# A nanobody against a phage helix-turn-helix protein

The surface covered by this nanobody is built from several helices and their neighbouring loops, with exposed aromatic and methionine side chains among charged ones. It belongs to a helix-turn-helix domain containing protein from an uncultured Caudovirales phage.

Target sequence: MSARARATDPWTSMDAAMRVATQPLKSRILYLFEEHRYPLTDEQLIALYRKQAISYRWSLASDSGIRSRRSELVDEGELIDTGRTELTVSGRHTTLWGLPWLLS

Starting nanobody: DVQLVESGGGLVQAGGSLRLSCAASGFSFRYTNMYWGRQAPGKGREWVSGINWDGSVTAYASSVKGRFTISRDNAKNTLYLQMNNLKPEDTALYYCVKLRPPAPHLGPLDDSLYYWGQGTQVTVSS

Predicted structure:
Amino acid sequence: MSARARATDPWTSMDAAMRVATQPLKSRILYLFEEHRYPLTDEQLIALYRKQAISYRWSLASDSGIRSRRSELVDEGELIDTGRTELTVSGRHTTLWGLPWLLS
Amino acid sequence: DVQLVESGGGLVQAGGSLRLSCAASGFSFRYTNMYWGRQAPGKGREWVSGINWDGSVTAYASSVKGRFTISRDNAKNTLYLQMNNLKPEDTALYYCVKLRPPAPHLGPLDDSLYYWGQGTQVTVSS
């Protein structure tokens, strides 16, 4: 959102100070799971990221970057292997990942 | 569903201190930048303070810098605001704020892009 801001608006100072703290790719990935509310495969996550990055003006992320951050989030317990899979177009099974607190 | 529940407000004498808390649920608090806002009677909403997801960066409105300290406890999903040397002009409804989608920039608090709680009232008597 490119609203015109006055130099005296308190949020412009705060925005400037917080720019160095841009939210990491992990926060965007977690947001996508939170808003989607259903488990996602890596391919579904990547597709969703590409779509939403345009809408939210997020920086580009490579397919491998998204997979790596997803893997780290699983290692940290922020995402889990749901024990479910989904078929790809080629007929291969791929893992459905999910938020642990939405699956219970 | 995102929930933000503020507490710790009250009536305090000028020069006094209060510590506000915000209990968060329904999203990944650990990876979310968090903010405090306030609204005084007859005034618009204003940003008060912000803290990034790991606490390494903090920011303050000029009117509170040096008196207020934002902090977070990611193990407890809780955001804090320590308010010292309170002044009557600090009287306001205080609420914690989360950007709905992660975004590179803030906007005015009257923007519909935020979640916020119902707030906790802080009243500073002279």

All structures and outcomes here come from computation, so a verdict reflects a predicted interface score and never a measured affinity. Each candidate makes one replacement in the current lead, the best design so far, and is compared with it. Numbering runs sequentially along each chain, without an antibody scheme.

## p.Tyr31Val

What happens when the binder's Tyr31, in CDR1, becomes valine? Predicted binding is far weaker, and the starting design remains the current lead. The tyrosine hydrogen-bonds to the target's Lys26 and Glu76 and rests against Lys26, Ser27, Leu30, Leu73 and Glu78. With valine, no reliable pose emerges. Short and lacking a hydroxyl, it probably cannot fill this site or satisfy its polar groups.

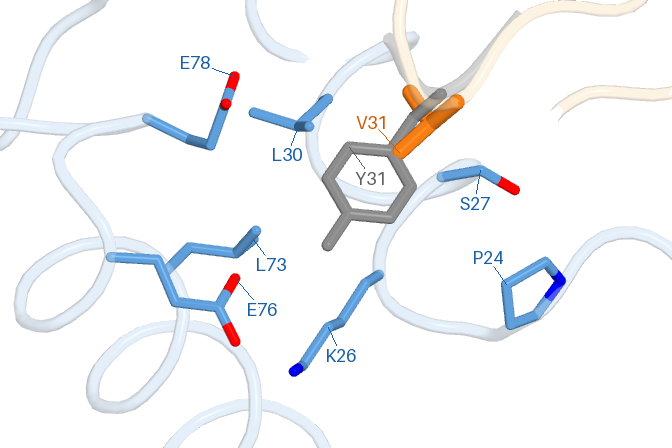
The p.Tyr31Val site, with the old side chain in gray, the new one in orange and target residues, including Lys26, Leu30 and Glu76, in blue. The close-ups each come from a single predicted structure, whose polar contacts are dashed; some don't hold up in repeat predictions, and the text doesn't count them.

## p.Pro101Arg

How does arginine fare in place of the binder's Pro101, in CDR3? The candidate is superior by the score and becomes the current lead. Both residues lie against the target's Tyr31 and Tyr56, so no new partner explains the gain. Arginine's long chain and flat, charged tip may suit these aromatic rings better.

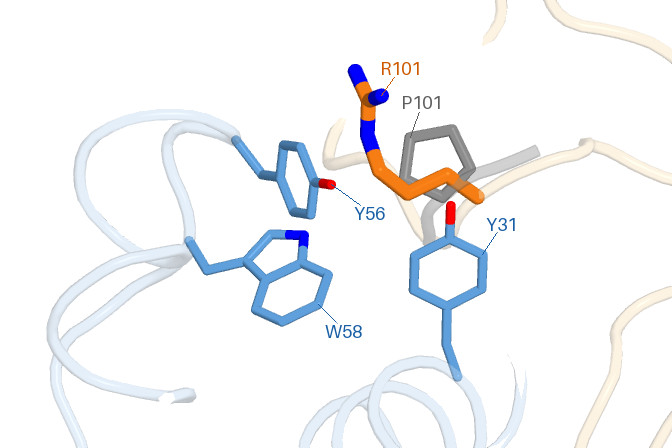
Replacement p.Pro101Arg with the target's Tyr31, Tyr56 and Trp58.

## p.Trp53Tyr

Does exchanging the binder's Trp53 for tyrosine alter CDR2's contribution? Predicted binding is about the same, and tryptophan stays. In the current lead it only grazes the target's Thr22, whereas tyrosine leans on Pro24. One modest contact seems to stand in for another.

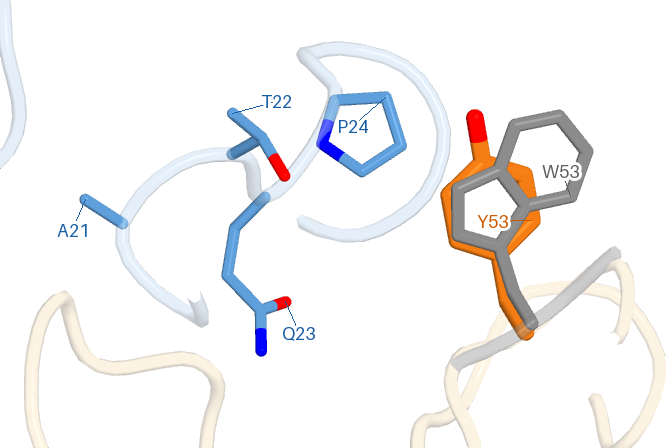
Replacement p.Trp53Tyr beside the target's Thr22, Gln23 and Pro24.

## p.Phe27Asp

What follows from putting aspartate at the binder's Phe27, in CDR1? This candidate is predicted to bind far more weakly and is dropped. Phenylalanine just brushes the target's Glu34 and Trp101. Aspartate touches Trp101 but brings a negative charge close to Glu34.

The pose shifts, and the binder's Ser28, Arg101 and Leu106 lose the target's Leu30, Tyr56 and Met14, respectively, although new contacts form with the target's Ser27 and Tyr56. Repulsion is a plausible cause, and removing the ring may also unsettle CDR1.

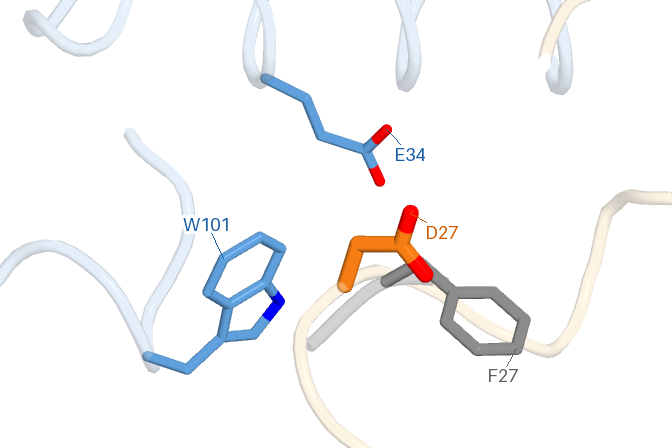
Replacement p.Phe27Asp near the target's Glu34 and Trp101.

## p.Pro102Ile

What does isoleucine do at the binder's Pro102, in CDR3? Predicted binding is weaker, so proline is kept. Proline nestles against the target's Ser27, Arg28, Tyr31 and Trp58, and its backbone hydrogen-bonds to Trp58. Isoleucine retains only the packing on the two aromatics.

The binder's Tyr31 gains a backbone hydrogen bond to the target's Ser27, but its Tyr35, Arg101 and Pro108 each lose a contact. Proline's compact ring may hold the loop in a shape that fits.

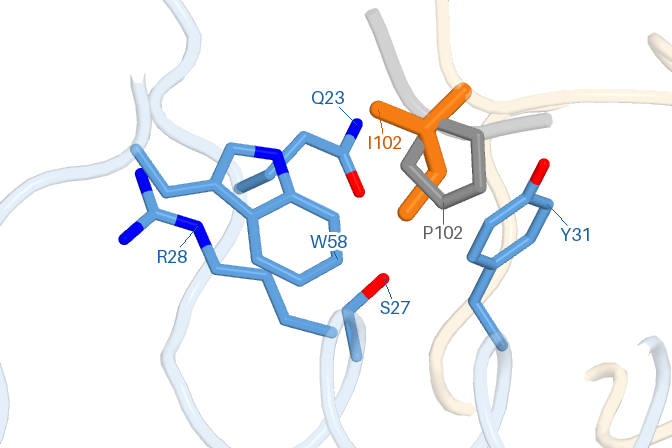
Replacement p.Pro102Ile among the target's Ser27, Arg28, Tyr31 and Trp58.

## p.Trp53Ile

How does the design respond to isoleucine at Trp53 in CDR2? The score is essentially unchanged, and the current lead stands. The faint touch on the target's Thr22 disappears, leaving isoleucine without a steady partner, while the binder's Tyr31 gains the backbone bond to the target's Ser27. An aromatic ring appears dispensable here.

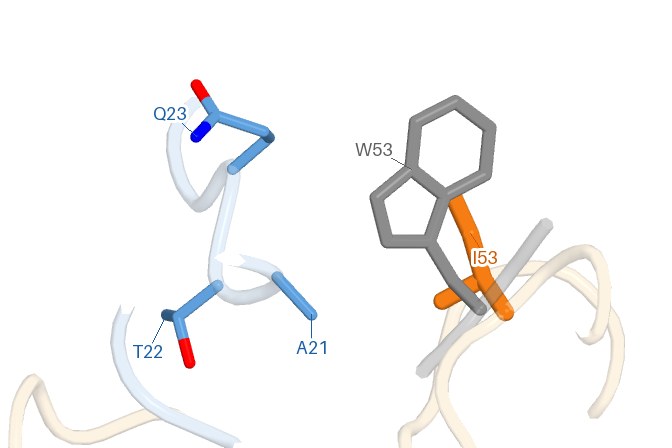
Replacement p.Trp53Ile beside the target's Ala21, Thr22 and Gln23.

## p.Trp53Asn

And if the binder's Trp53 becomes a small, polar asparagine? Predicted binding again holds level, and the replacement is not adopted. Asparagine turns the glancing contact with the target's Thr22 into a hydrogen bond to its backbone, and the binder's Tyr31 again bonds to the target's Ser27. An exposed hydrogen bond may gain little because it replaces one to water.

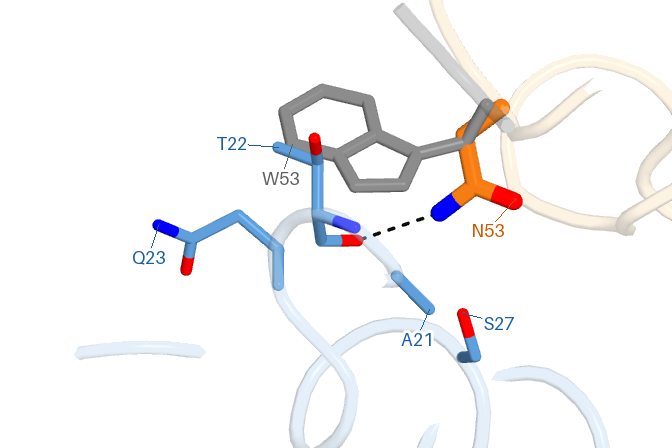
Replacement p.Trp53Asn with the target's Ala21, Thr22, Gln23 and Ser27.

## p.Ser28Phe

What comes of replacing the binder's Ser28, in CDR1, with phenylalanine? The result is inferior by the score, and serine remains. Serine sits against the target's Leu30 and makes a backbone hydrogen bond to Glu34. Phenylalanine covers Leu30, Glu34 and Glu78 but loses that bond.

The binder's Tyr31 also loses its hydrogen bond to the target's Lys26, and new contacts with the target's Ser27 and Arg57 do not compensate. A bulky nonpolar ring probably suits two carboxylates poorly.

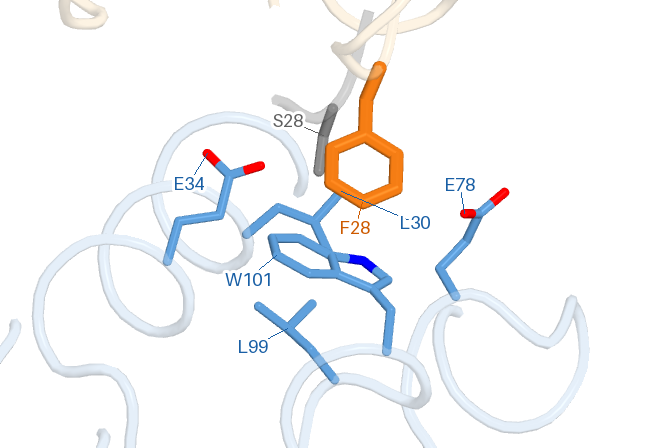
Replacement p.Ser28Phe against the target's Leu30, Glu34 and Glu78.

## p.Pro102Leu

How does leucine compare with the binder's Pro102? It yields a design predicted to bind more weakly, which is set aside. Like isoleucine, leucine keeps the target's Tyr31 and Trp58 but gives up Ser27, Arg28 and the backbone bond. The binder's Tyr31 trades its bond to the target's Lys26 for one to Ser27, and the binder's Arg101 and Pro108 lose contacts. Moving the side chain's branch point evidently does not restore the fit.

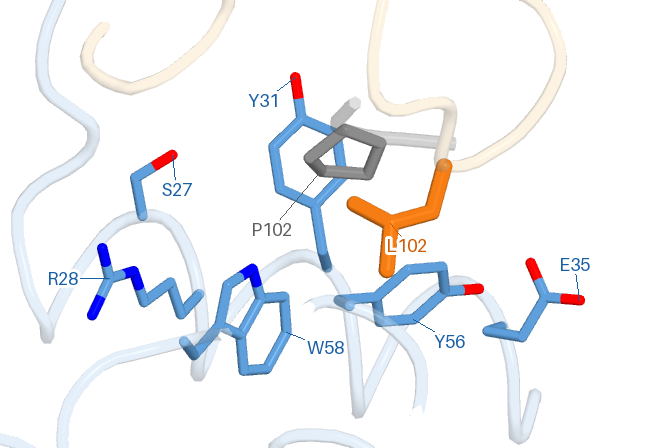
Replacement p.Pro102Leu with the target's Ser27, Arg28, Tyr31 and Trp58.

## p.Pro102Tyr

What about an aromatic residue, tyrosine, at the binder's Pro102? Predicted binding is weaker, leaving the current lead in place. Tyrosine reaches the target's Gln23, Tyr56 and Trp58, abandoning Ser27, Arg28, Tyr31 and the backbone bond.

Among other rearrangements, the binder's Lys98 gains a salt bridge to the target's Glu34, while the binder's Ser28 loses its backbone bond to that glutamate and Arg101 leaves the target's Tyr31. The new interactions apparently cannot repay the loss of proline's fit.

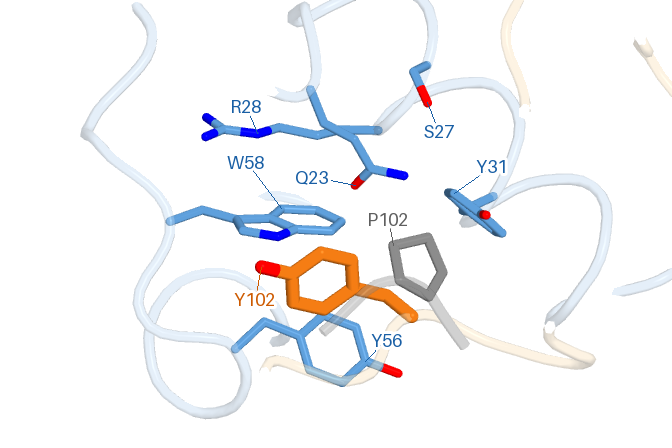
Replacement p.Pro102Tyr near the target's Gln23, Tyr31, Tyr56 and Trp58.

## p.Arg30Glu

What is the effect of reversing the charge at the binder's Arg30, in CDR1? The candidate is far inferior by the score and is discarded. Arginine makes only slight contact with the target's Glu78, yet glutamate leaves the complex without a dependable pose. A negative charge near the target's Glu76 and Glu78 is the likely problem, though no trustworthy structure confirms it.

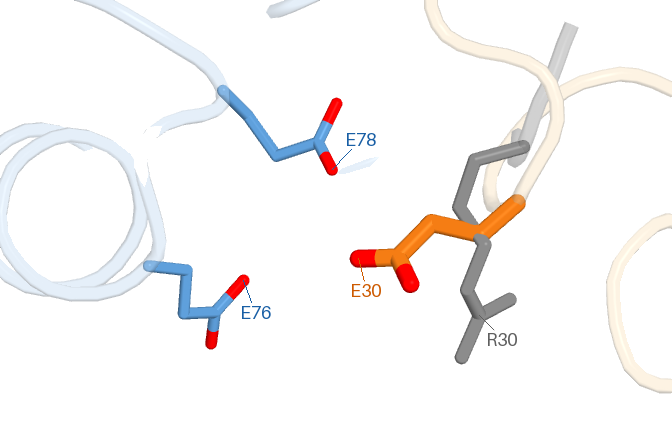
Replacement p.Arg30Glu near the target's Glu76 and Glu78.

## p.Asp111Glu

Does lengthening the binder's Asp111 to glutamate, in CDR3, matter? Predicted binding is stronger, and this candidate becomes the current lead, carrying Arg101 and Glu111. Aspartate has no consistent target contact, whereas glutamate reaches the target's Trp11.

The extra methylene may help, but the contacts explain the gain only partly. Glutamate also approaches the target's like-charged Asp9, and the binder's Leu106 and Pro108 lose the target's Met14 and Trp11, respectively.

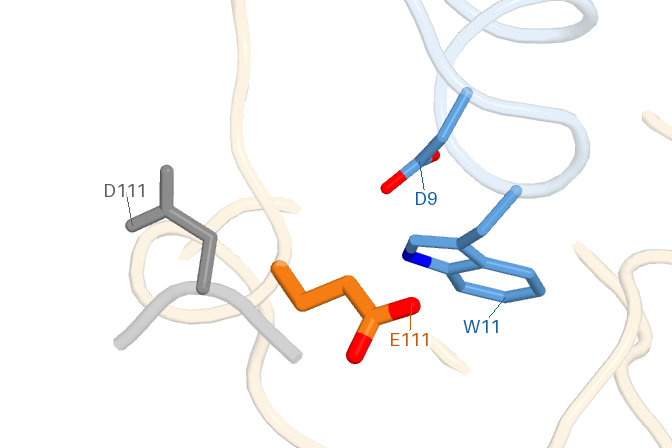
Replacement p.Asp111Glu by the target's Asp9 and Trp11, with the old binder laid onto the new pose.

## p.Val57Leu

What changes when the binder's Val57, in CDR2, grows to leucine? The two designs are about equal by the score, so valine stays. Valine touches the target's Ala21. Leucine adds Ala17 and Met18, and the binder's Asn52 also reaches Met18. The patch accommodates a larger hydrophobic residue, but why the added contact brings no benefit is unclear.

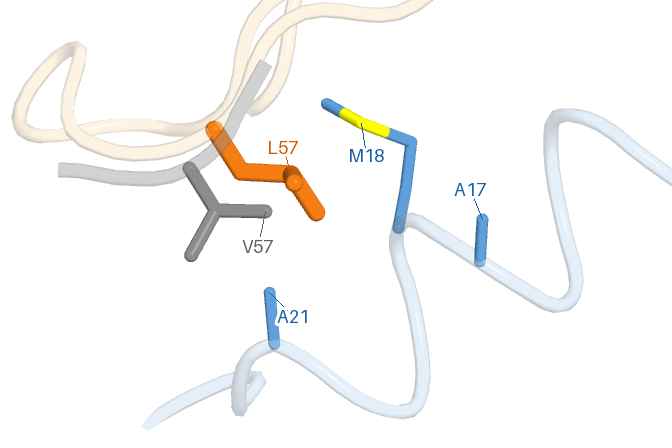
Replacement p.Val57Leu over the target's Ala17, Met18 and Ala21.

## p.Pro102Met

How does flexible methionine fare at the binder's Pro102? Predicted binding is much weaker, and proline is retained. Methionine contacts the target's Tyr31, Tyr56 and Trp58 but loses Ser27, Arg28 and the backbone bond.

The pose moves: the binder's Ser28 leaves the target's Leu30 and Glu34 for a hydrogen bond to Glu78, and Arg101 loses the target's Tyr31. Every replacement tried here sheds the same contacts, suggesting that proline's shape and rigidity matter more than hydrophobicity.

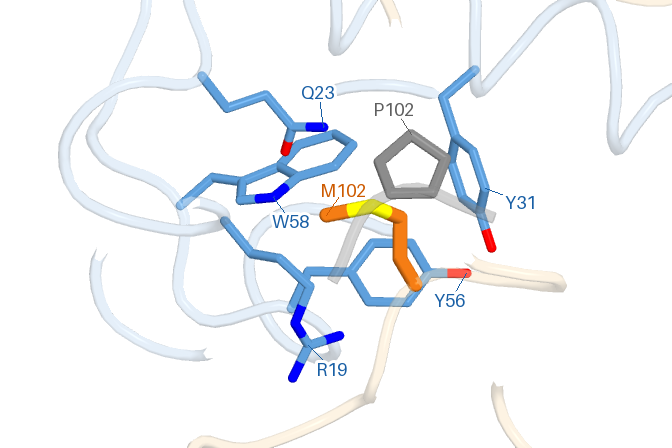
Replacement p.Pro102Met near the target's Tyr31, Tyr56 and Trp58, with the old binder laid onto the new pose.

## p.Arg30Tyr

What if the binder's Arg30 becomes uncharged tyrosine? There is no appreciable change in predicted binding, and arginine stays. In the current lead arginine rests on the target's Glu78, which tyrosine only skims. Taken with the glutamate result, this suggests that the position can do without a positive charge but tolerates a negative one poorly.

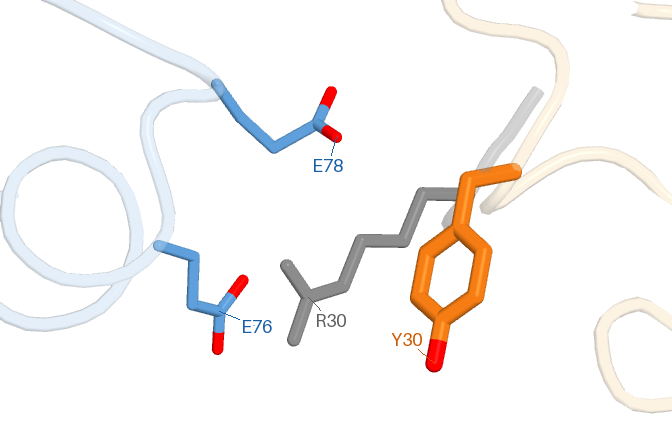
Replacement p.Arg30Tyr beside the target's Glu76 and Glu78.

## p.Leu109Ile

Does swapping the binder's Leu109 for its isomer isoleucine, in CDR3, make a difference? The design is predicted to bind more tightly and becomes the current lead. Leucine packs against the target's Asp15. Isoleucine keeps that contact and adds Arg19, while the binder's Ala103 gains a backbone hydrogen bond to the target's Trp58. Branching nearer the backbone may both fit this helix and steady the loop.

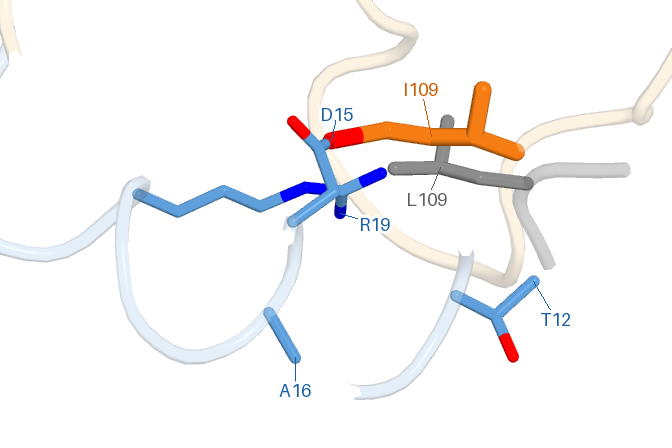
Replacement p.Leu109Ile against the target's Asp15 and Arg19.

## The resulting design

The best design combines p.Pro101Arg, p.Asp111Glu and p.Leu109Ile, all in CDR3. It is far superior to the start by the score, and its interface is predicted with confidence.

Final nanobody: DVQLVESGGGLVQAGGSLRLSCAASGFSFRYTNMYWGRQAPGKGREWVSGINWDGSVTAYASSVKGRFTISRDNAKNTLYLQMNNLKPEDTALYYCVKLRRPAPHLGPIDESLYYWGQGTQVTVSS

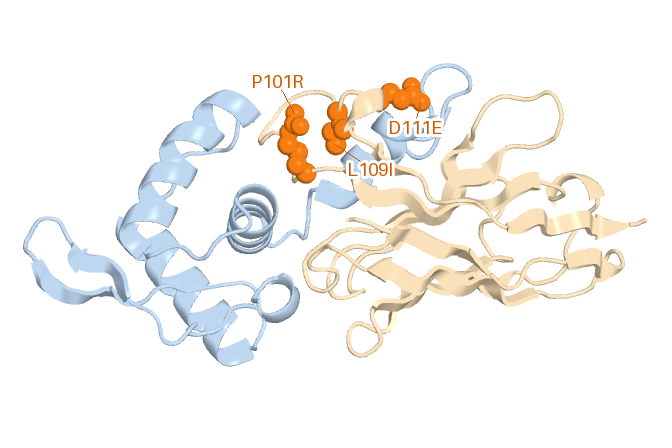
The whole final complex, with the target in pale blue, the binder in pale orange and side chains that differ from the start as orange spheres.

## What this target wants from a binder

In CDR1, the predictions favor tyrosine at binder position 31, bonding to the target's Lys26 and Glu76, and a small serine at 28, beside the target's Leu30 and Glu34. They disfavor acidic residues at binder positions 27 and 30, which face target glutamates.

In CDR3, they favor arginine at 101 and proline at 102 against the target's aromatic cluster of Tyr31, Tyr56 and Trp58, and isoleucine at 109 on the target's Asp15 and Arg19. Glutamate is preferred to aspartate at 111, although in the final model it is the binder's Tyr114 and Trp47 that cover the target's Trp11. The binder's Asn33, Tyr35 and Ala59 cover the target's methionines but were never varied.

Binder positions 53 and 57 accept the alternatives tried without predicted gain. The models argue against shrinking the binder's Tyr31, putting bulk at Ser28 or replacing Pro102, even where doing so creates new contacts.